# A nanobody against a bacterial rubrerythrin-domain protein

The target is a bacterial protein containing a rubrerythrin diiron-binding domain. The site covers its N-terminus and a neighbouring helical surface of nonpolar and charged residues.

Target sequence: MNVLEFAINMENDGEKYYREQAELNRDNGLFVVCSMLADDEKNHAALLKSRYENRVFDLGEGSDVNRVGNVFSGLVDVGFYEKELLGQLDFYRLAANRERESVVLYSEMLEEAKVVREKEGSRDVLLFEFLIGQEEEHLRVLEELVKLLTHAEDWVENAEFGNREPY

Starting nanobody, 120 residues: EVQLVESGGGVVQPGRSLRLSCAASGFTSDYRRIHWVRQAPGKGLEWIGNIFGSGYTYYNPSLKSLVTISRDDSTNTLYLQMNSLRAEDTAIYYCARLRILLEEFVADYWGKGTLVTVSS

Backbone model:
């Protein structure tokens, strides 16, 4: 099986995965987070497809970390303790695992590209470095979300004695 | 040194379920990247799925509803659960460690296979 075909299918599956989660959160700020993750996965699939078809592609500028940070701050400010959101914790843990495995895959592809092709400036090296950076950023976003939800869960358990700051 | 041994194949009736095993031994590091593949008579290899080190599974979309891959780390054994078997599922089933070479997955370690025959 071709590795680029495998990676394209993995990214398409990831887009669907995050798009469905975004729909479950259409009335809260997690819609923005999950939609950004889904859009990035769609872009990754398109880049890989262009490479697979030997077409020209543009890596673009990457994810906007400040936008994600603003969303998380907004969630904390509005009291991010709804039972429905806490029930999503396992989804984000599993999503983080998916992103870790994507980093491993693209790292292996990067190392193969370095061995059989020119280093630095190679189209494949740049592509896989970009994808690794993107997936590592996704992992950071998901890990922060898991921390927020875990902390909020502790707040609910402690609410019988009073309110706490979620930080 | 490194061995992959499939077992659990045999003759089964259509509609039945079957669980295959892959015993892995002699690995020093990356045994957790074992893939299941099959080869039907007169056909090429068909990728079934894999399980990652984190326990996350990924499947061939055309087989996703029919199969489940799991792992028992205490025995270094991987499982392929197949349900609602049909005659078209008759194949030799392999587990293999795949690595990347020149944009292709290639097996660097390969089991001998276990034959599954779905027949009344």

Numbering runs sequentially along each chain, without an antibody scheme, and every change is in the binder. All structures and effects come from computational prediction rather than measurement.

1. Q: If R33Y/I100N is the only difference from the parent sequence, our best so far, does binding stay the same?
A: No, it is predicted to fall sharply. In the parent, CDR1's R33 forms a salt bridge with target E108, and CDR3's I100 rests against target V3, E108 and E112. The candidate cannot be placed reliably, and neither change can be blamed alone.

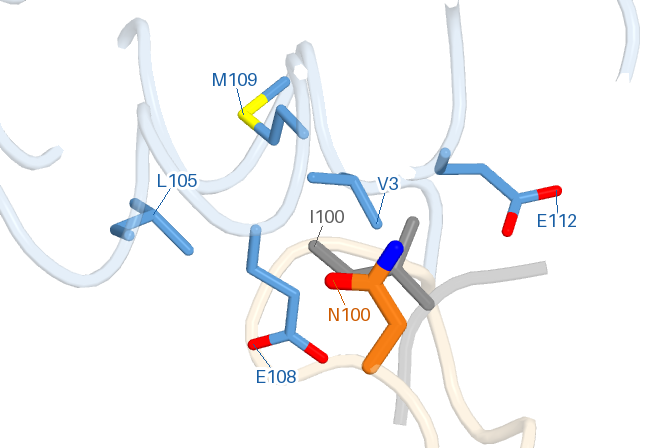
I100N overlaid on the parent's pose near target V3, E108 and E112, with the old side chain gray, the new orange and target residues blue. These views use one predicted model apiece and draw its polar contacts as dashes; the description keeps to bonds found in a majority of the models.

2. Q: What is the net effect of S54H/Y56E/F105I?
A: A large predicted loss. The parent's CDR2 residues S54 and Y56 hydrogen-bond to target E101 and R98 respectively, while CDR3's F105 nestles against target M1, V3 and F6. No dependable complex emerges to show which replacement hurts.

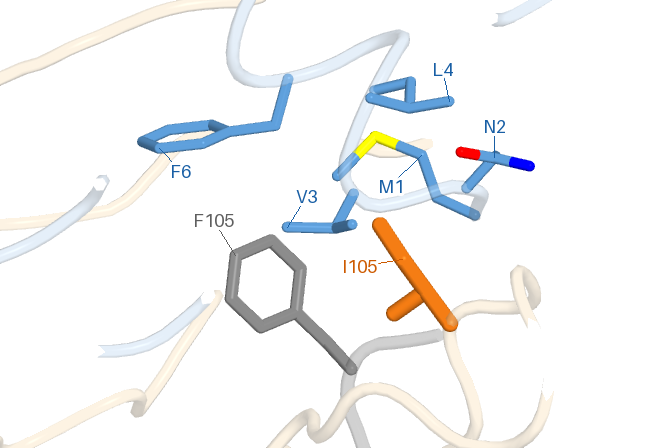
F105I beside target M1, V3 and F6.

3. Q: Does Y58D favour or disfavour binding?
A: It strongly disfavours predicted binding. CDR2's Y58 covers target F6 and M10. The aspartate's position is uncertain, but a small, charged group is probably a poor cover for this greasy patch.

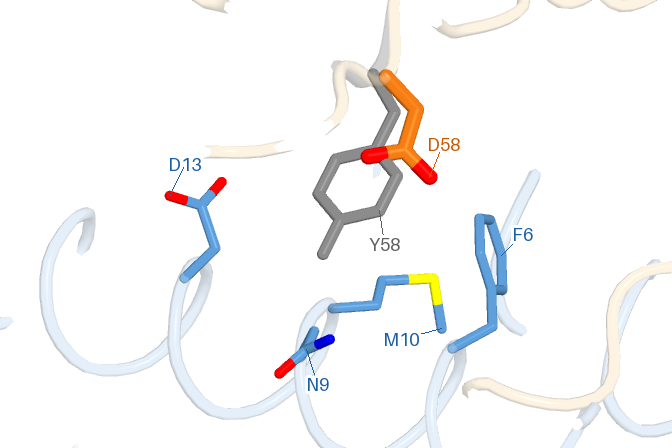
Y58D overlaid on the parent's pose near target F6, M10 and D13.

4. Q: Is S54T/E103V a stronger or weaker binder than the parent?
A: Neither; predicted binding is similar. Threonine touches target N97 and E101 but loses serine's hydrogen bonds. In CDR3, valine gives up a salt bridge to target R51, removes a like charge near D124 and meets L4. Gains and losses may cancel, and the parent stays.

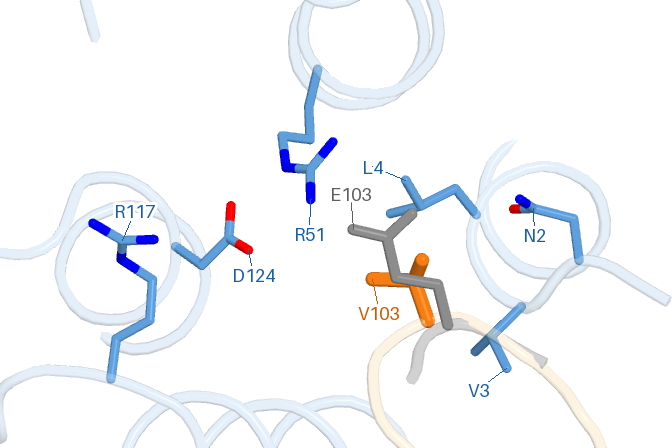
E103V near target L4, R51 and D124.

5. Q: With F105L as the only difference, is binding unchanged?
A: No, it is expected to decrease. Leucine remains nonpolar, yet the candidate finds no convincing position. The target's M1, V3 and F6 seem to prefer phenylalanine's broad ring.

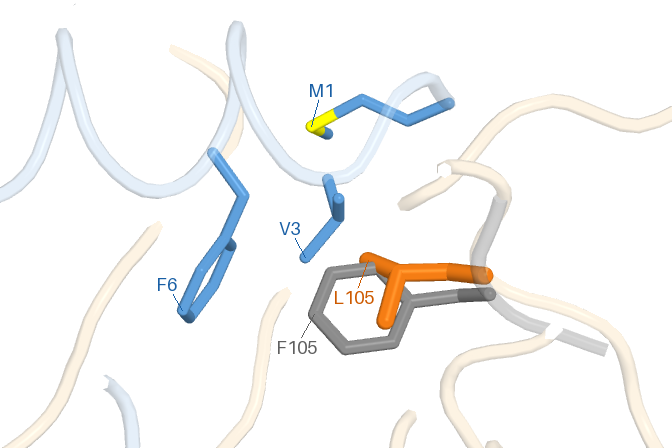
F105L beside target M1, V3 and F6.

6. Q: What does S54T/E104R/F105Y do overall?
A: It brings a large computed loss in binding. Besides altering S54, it reverses the charge of CDR3's E104, which hydrogen-bonds to target N2, and adds a hydroxyl to the ring at 105. The new contacts are uncertain, so the cause remains open.

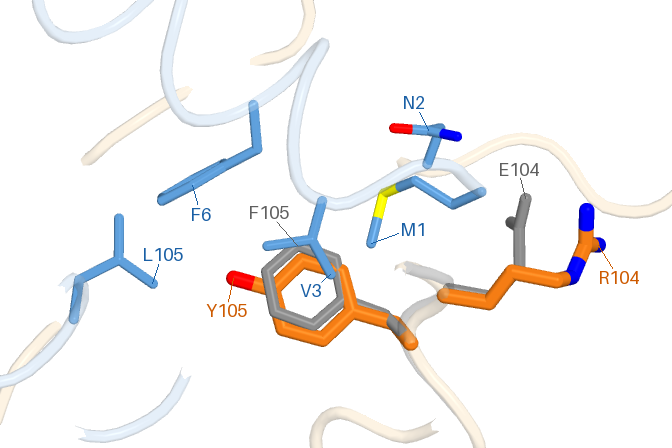
E104R/F105Y near target M1, N2, V3 and F6.

7. Q: Does Y56W/I100L/E104L help or hinder binding?
A: It is predicted to hinder it. The old residues touch target R98, the V3/E108/E112 patch and N2, respectively. Leucine cannot reproduce E104's side-chain hydrogen bonds, but without a trustworthy placement that is only one possible cause.

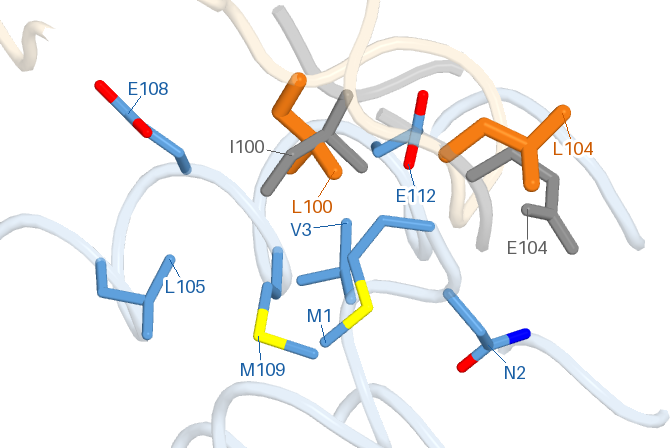
I100L/E104L near target N2, V3, E108 and E112.

8. Q: Which describes F52W/L102G, stronger or weaker?
A: Stronger, by prediction, and it becomes the parent sequence. CDR2's F52 touches only target E101, whereas tryptophan also reaches F6, M10 and S102. CDR3's glycine loses contact with target V116 but keeps the backbone hydrogen bond to E112. The larger ring plausibly helps, though the changes arrive together.

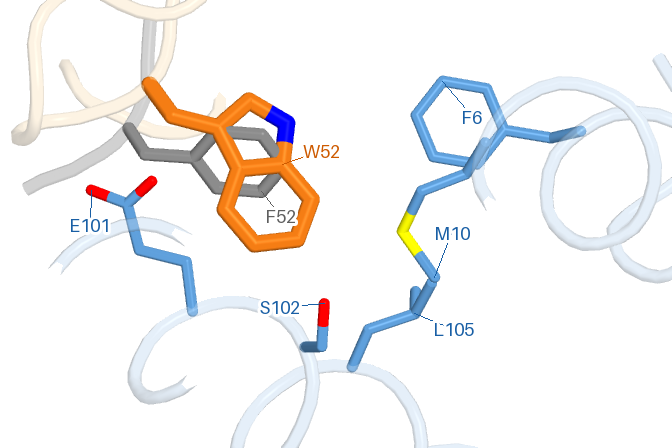
F52W among target F6, M10, E101 and S102.

9. Q: If E103L is the sole change, does binding hold steady?
A: No, modelled binding increases, and the change is carried forward. Leucine surrenders the salt bridge to target R51, keeps the backbone pairing with V3 and settles against L4 and F128. Nonpolar contact and relief from repulsion by target D124 apparently outweigh the lost bridge.

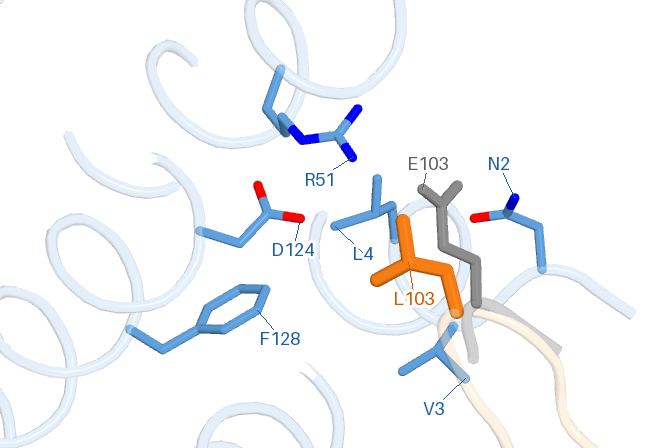
E103L among target L4, R51, D124 and F128.

10. Q: What is the net result of S54M/Y59W?
A: A predicted loss in binding. Methionine touches target N97 but lacks serine's side-chain hydrogen bond to E101, and CDR2's position 59 loses its backbone hydrogen bond to target N9. The salt bridge from binder K64 to target D13 also disappears. Lost polar contacts may explain the decline.

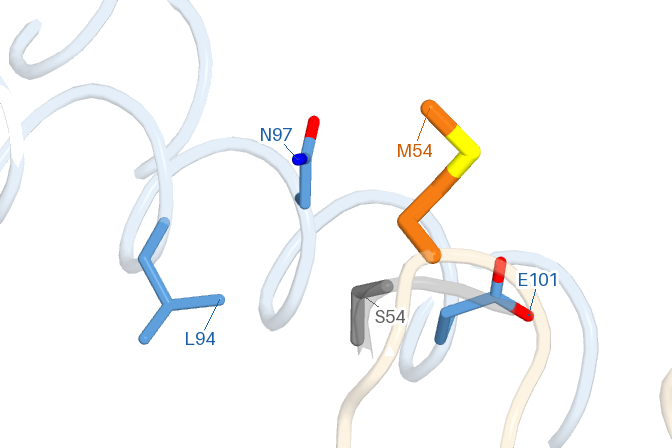
S54M near target L94, N97 and E101.

11. Q: Does R33N work for or against binding?
A: Neither, in the prediction, so the parent stays. The salt bridge to target E108 goes, while binder I100 gains contact with that glutamate. The bridge appears dispensable here.

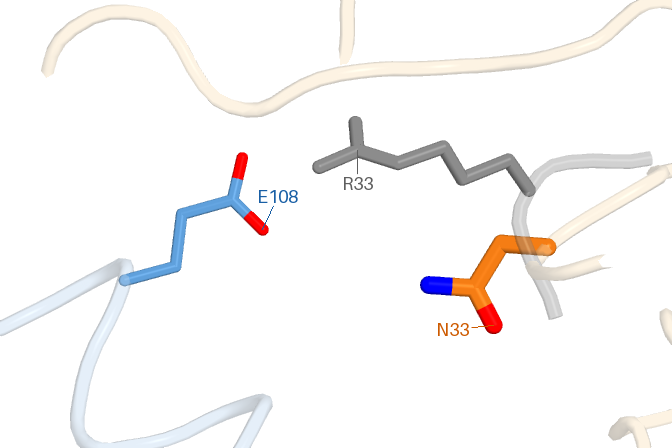
R33N with target E108.

12. Q: Is G53Y/Y59Q/L103D stronger or weaker than the parent?
A: Much weaker, as modelled. CDR2's Y53 adds packing against target E101, while Q59 lets go of target N9. D103 hydrogen-bonds to target N2 but abandons L4 and F128. Returning an acid to this nonpolar spot is a likely contributor.

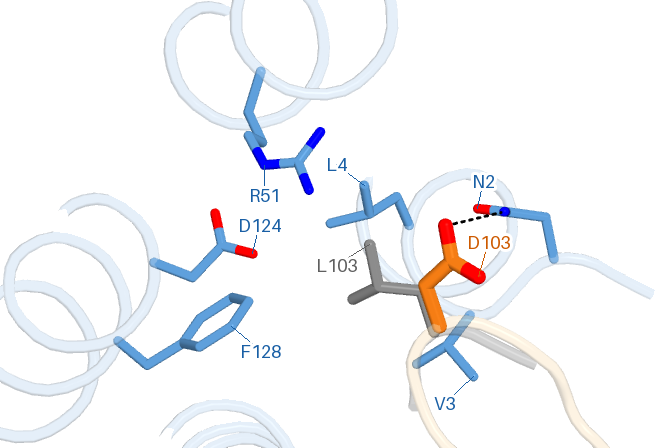
L103D among target N2, L4, D124 and F128.

13. Q: With only Y58K/L98M, does binding remain the same?
A: Yes, predicted binding is about equal, and neither change is kept. Lysine retains contact with target F6 and trades M10 for N9; CDR3's position 98 makes no lasting contact either way. Lysine's long hydrocarbon stem may stand in for a ring as aspartate cannot.

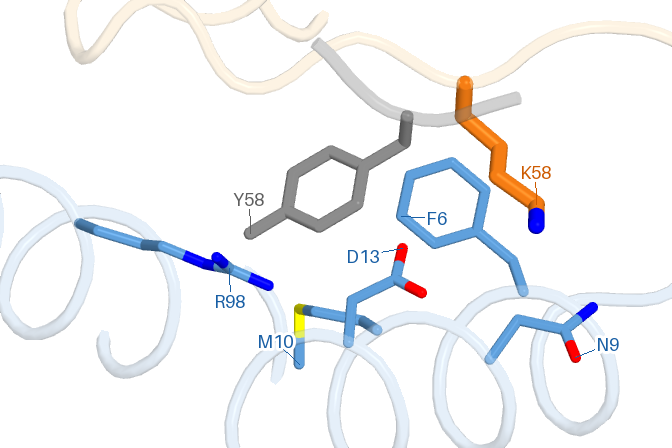
Y58K near target F6, N9, M10 and D13.

14. Q: On balance, what does W52F/S54P/L103E do?
A: It lowers computed binding. Proline loses serine's hydrogen bonds to target E101 and only grazes L94 and N97. Glutamate regains target R51, but leaves L4 and F128 and again approaches D124. F52 still packs broadly, so its contacts reveal no clear penalty.

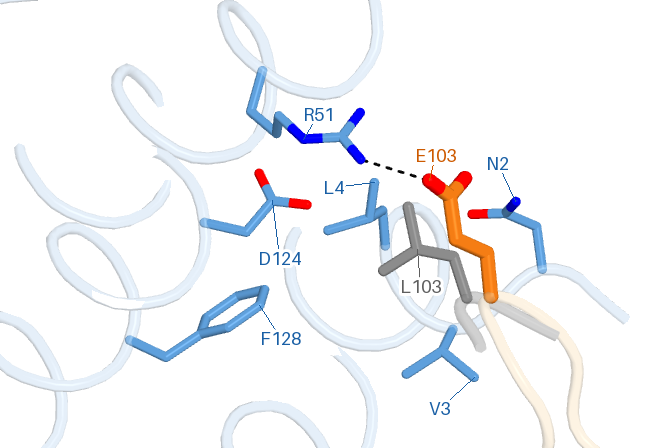
L103E among target L4, R51, D124 and F128.

15. Q: Does G53N/Y56F/Y58F favour or disfavour binding?
A: It favours predicted binding, and all three changes enter the parent sequence. N53 keeps the backbone hydrogen bond to target E101, F56 adds target L94 to Y17 and R98, and F58 stays on target F6 and M10. Shedding two hydroxyls may suit these largely nonpolar contacts, although no change is isolated.

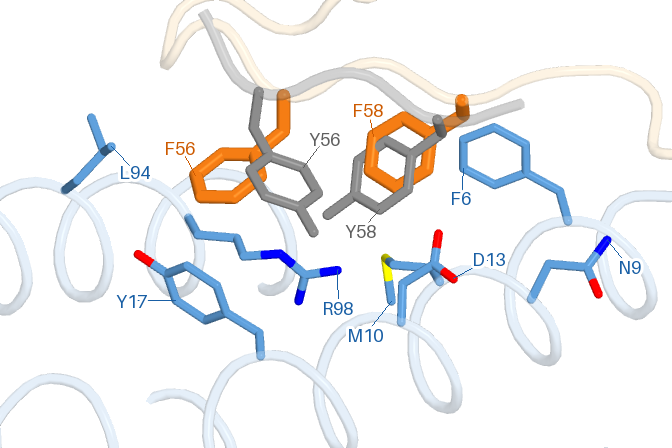
Y56F/Y58F near target F6, M10, Y17, L94 and R98.

16. Q: Does W52N make a stronger binder or a weaker one?
A: A weaker one is predicted. Asparagine gains a hydrogen bond to target E101 but no longer reaches F6 and M10. Covering that patch seems worth more than the added polar bond.

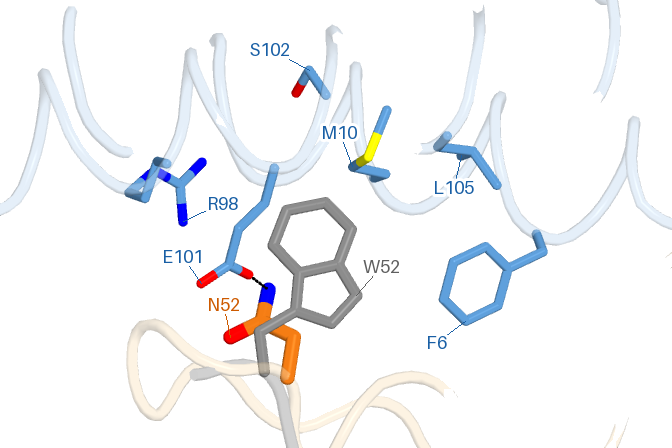
W52N near target F6, M10 and E101.

17. Q: If the candidate differs only by E104L/F105N, is binding preserved?
A: No, expected binding drops steeply. L104 loses the hydrogen bond to target N2 and merely brushes the N-terminus. N105 keeps its backbone pairing with target M1 and its contact with V3, but stops packing against M1 and F6. Either loss could contribute.

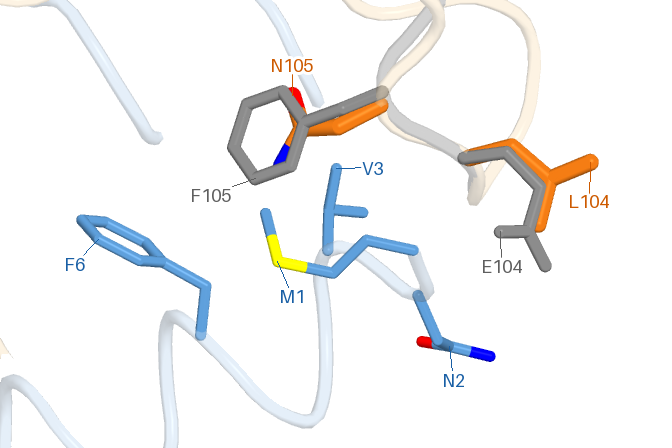
E104L/F105N beside target M1, N2, V3 and F6.

18. Q: What net effect does L101F have?
A: Essentially none is predicted, and the parent stays. Either residue at this CDR3 position only skims target E112, so the ring probably has little to engage.

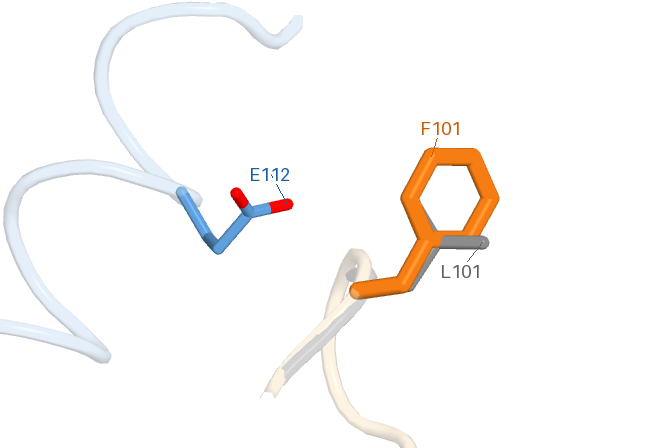
L101F with target E112.

The best design carries F52W/G53N/Y56F/Y58F/L102G/E103L and is predicted to bind far better than the start.

Final sequence: EVQLVESGGGVVQPGRSLRLSCAASGFTSDYRRIHWVRQAPGKGLEWIGNIWNSGFTFYNPSLKSLVTISRDDSTNTLYLQMNSLRAEDTAIYYCARLRILGLEFVADYWGKGTLVTVSS

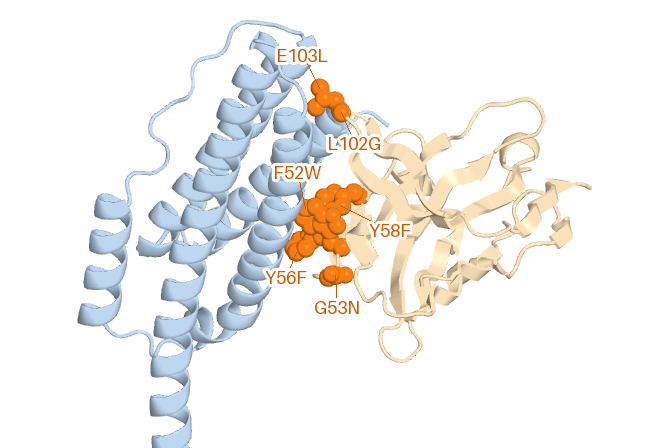
The final complex, target pale blue and binder pale orange, with side chains that differ from the start as orange spheres.

What, then, does this target want? In the binder's CDR2, the predictions favour aromatic cover: W52 and F58 over target F6 and M10, and F56 against target Y17, L94 and R98. Small, polar S54 and the backbone at 53 supply hydrogen bonds to target E101.

In CDR3, they favour backbone pairing with the target's N-terminus, with L103 against target L4 and F105 against target M1, V3 and F6. Binder I100 and E104 are sensible to retain, although neither is changed alone. Positions 33 and 101 tolerate asparagine and phenylalanine, respectively.

The predictions argue against acids at binder positions 58 and 103, a small polar residue at 52, and replacing F105, since every candidate that does so fares worse.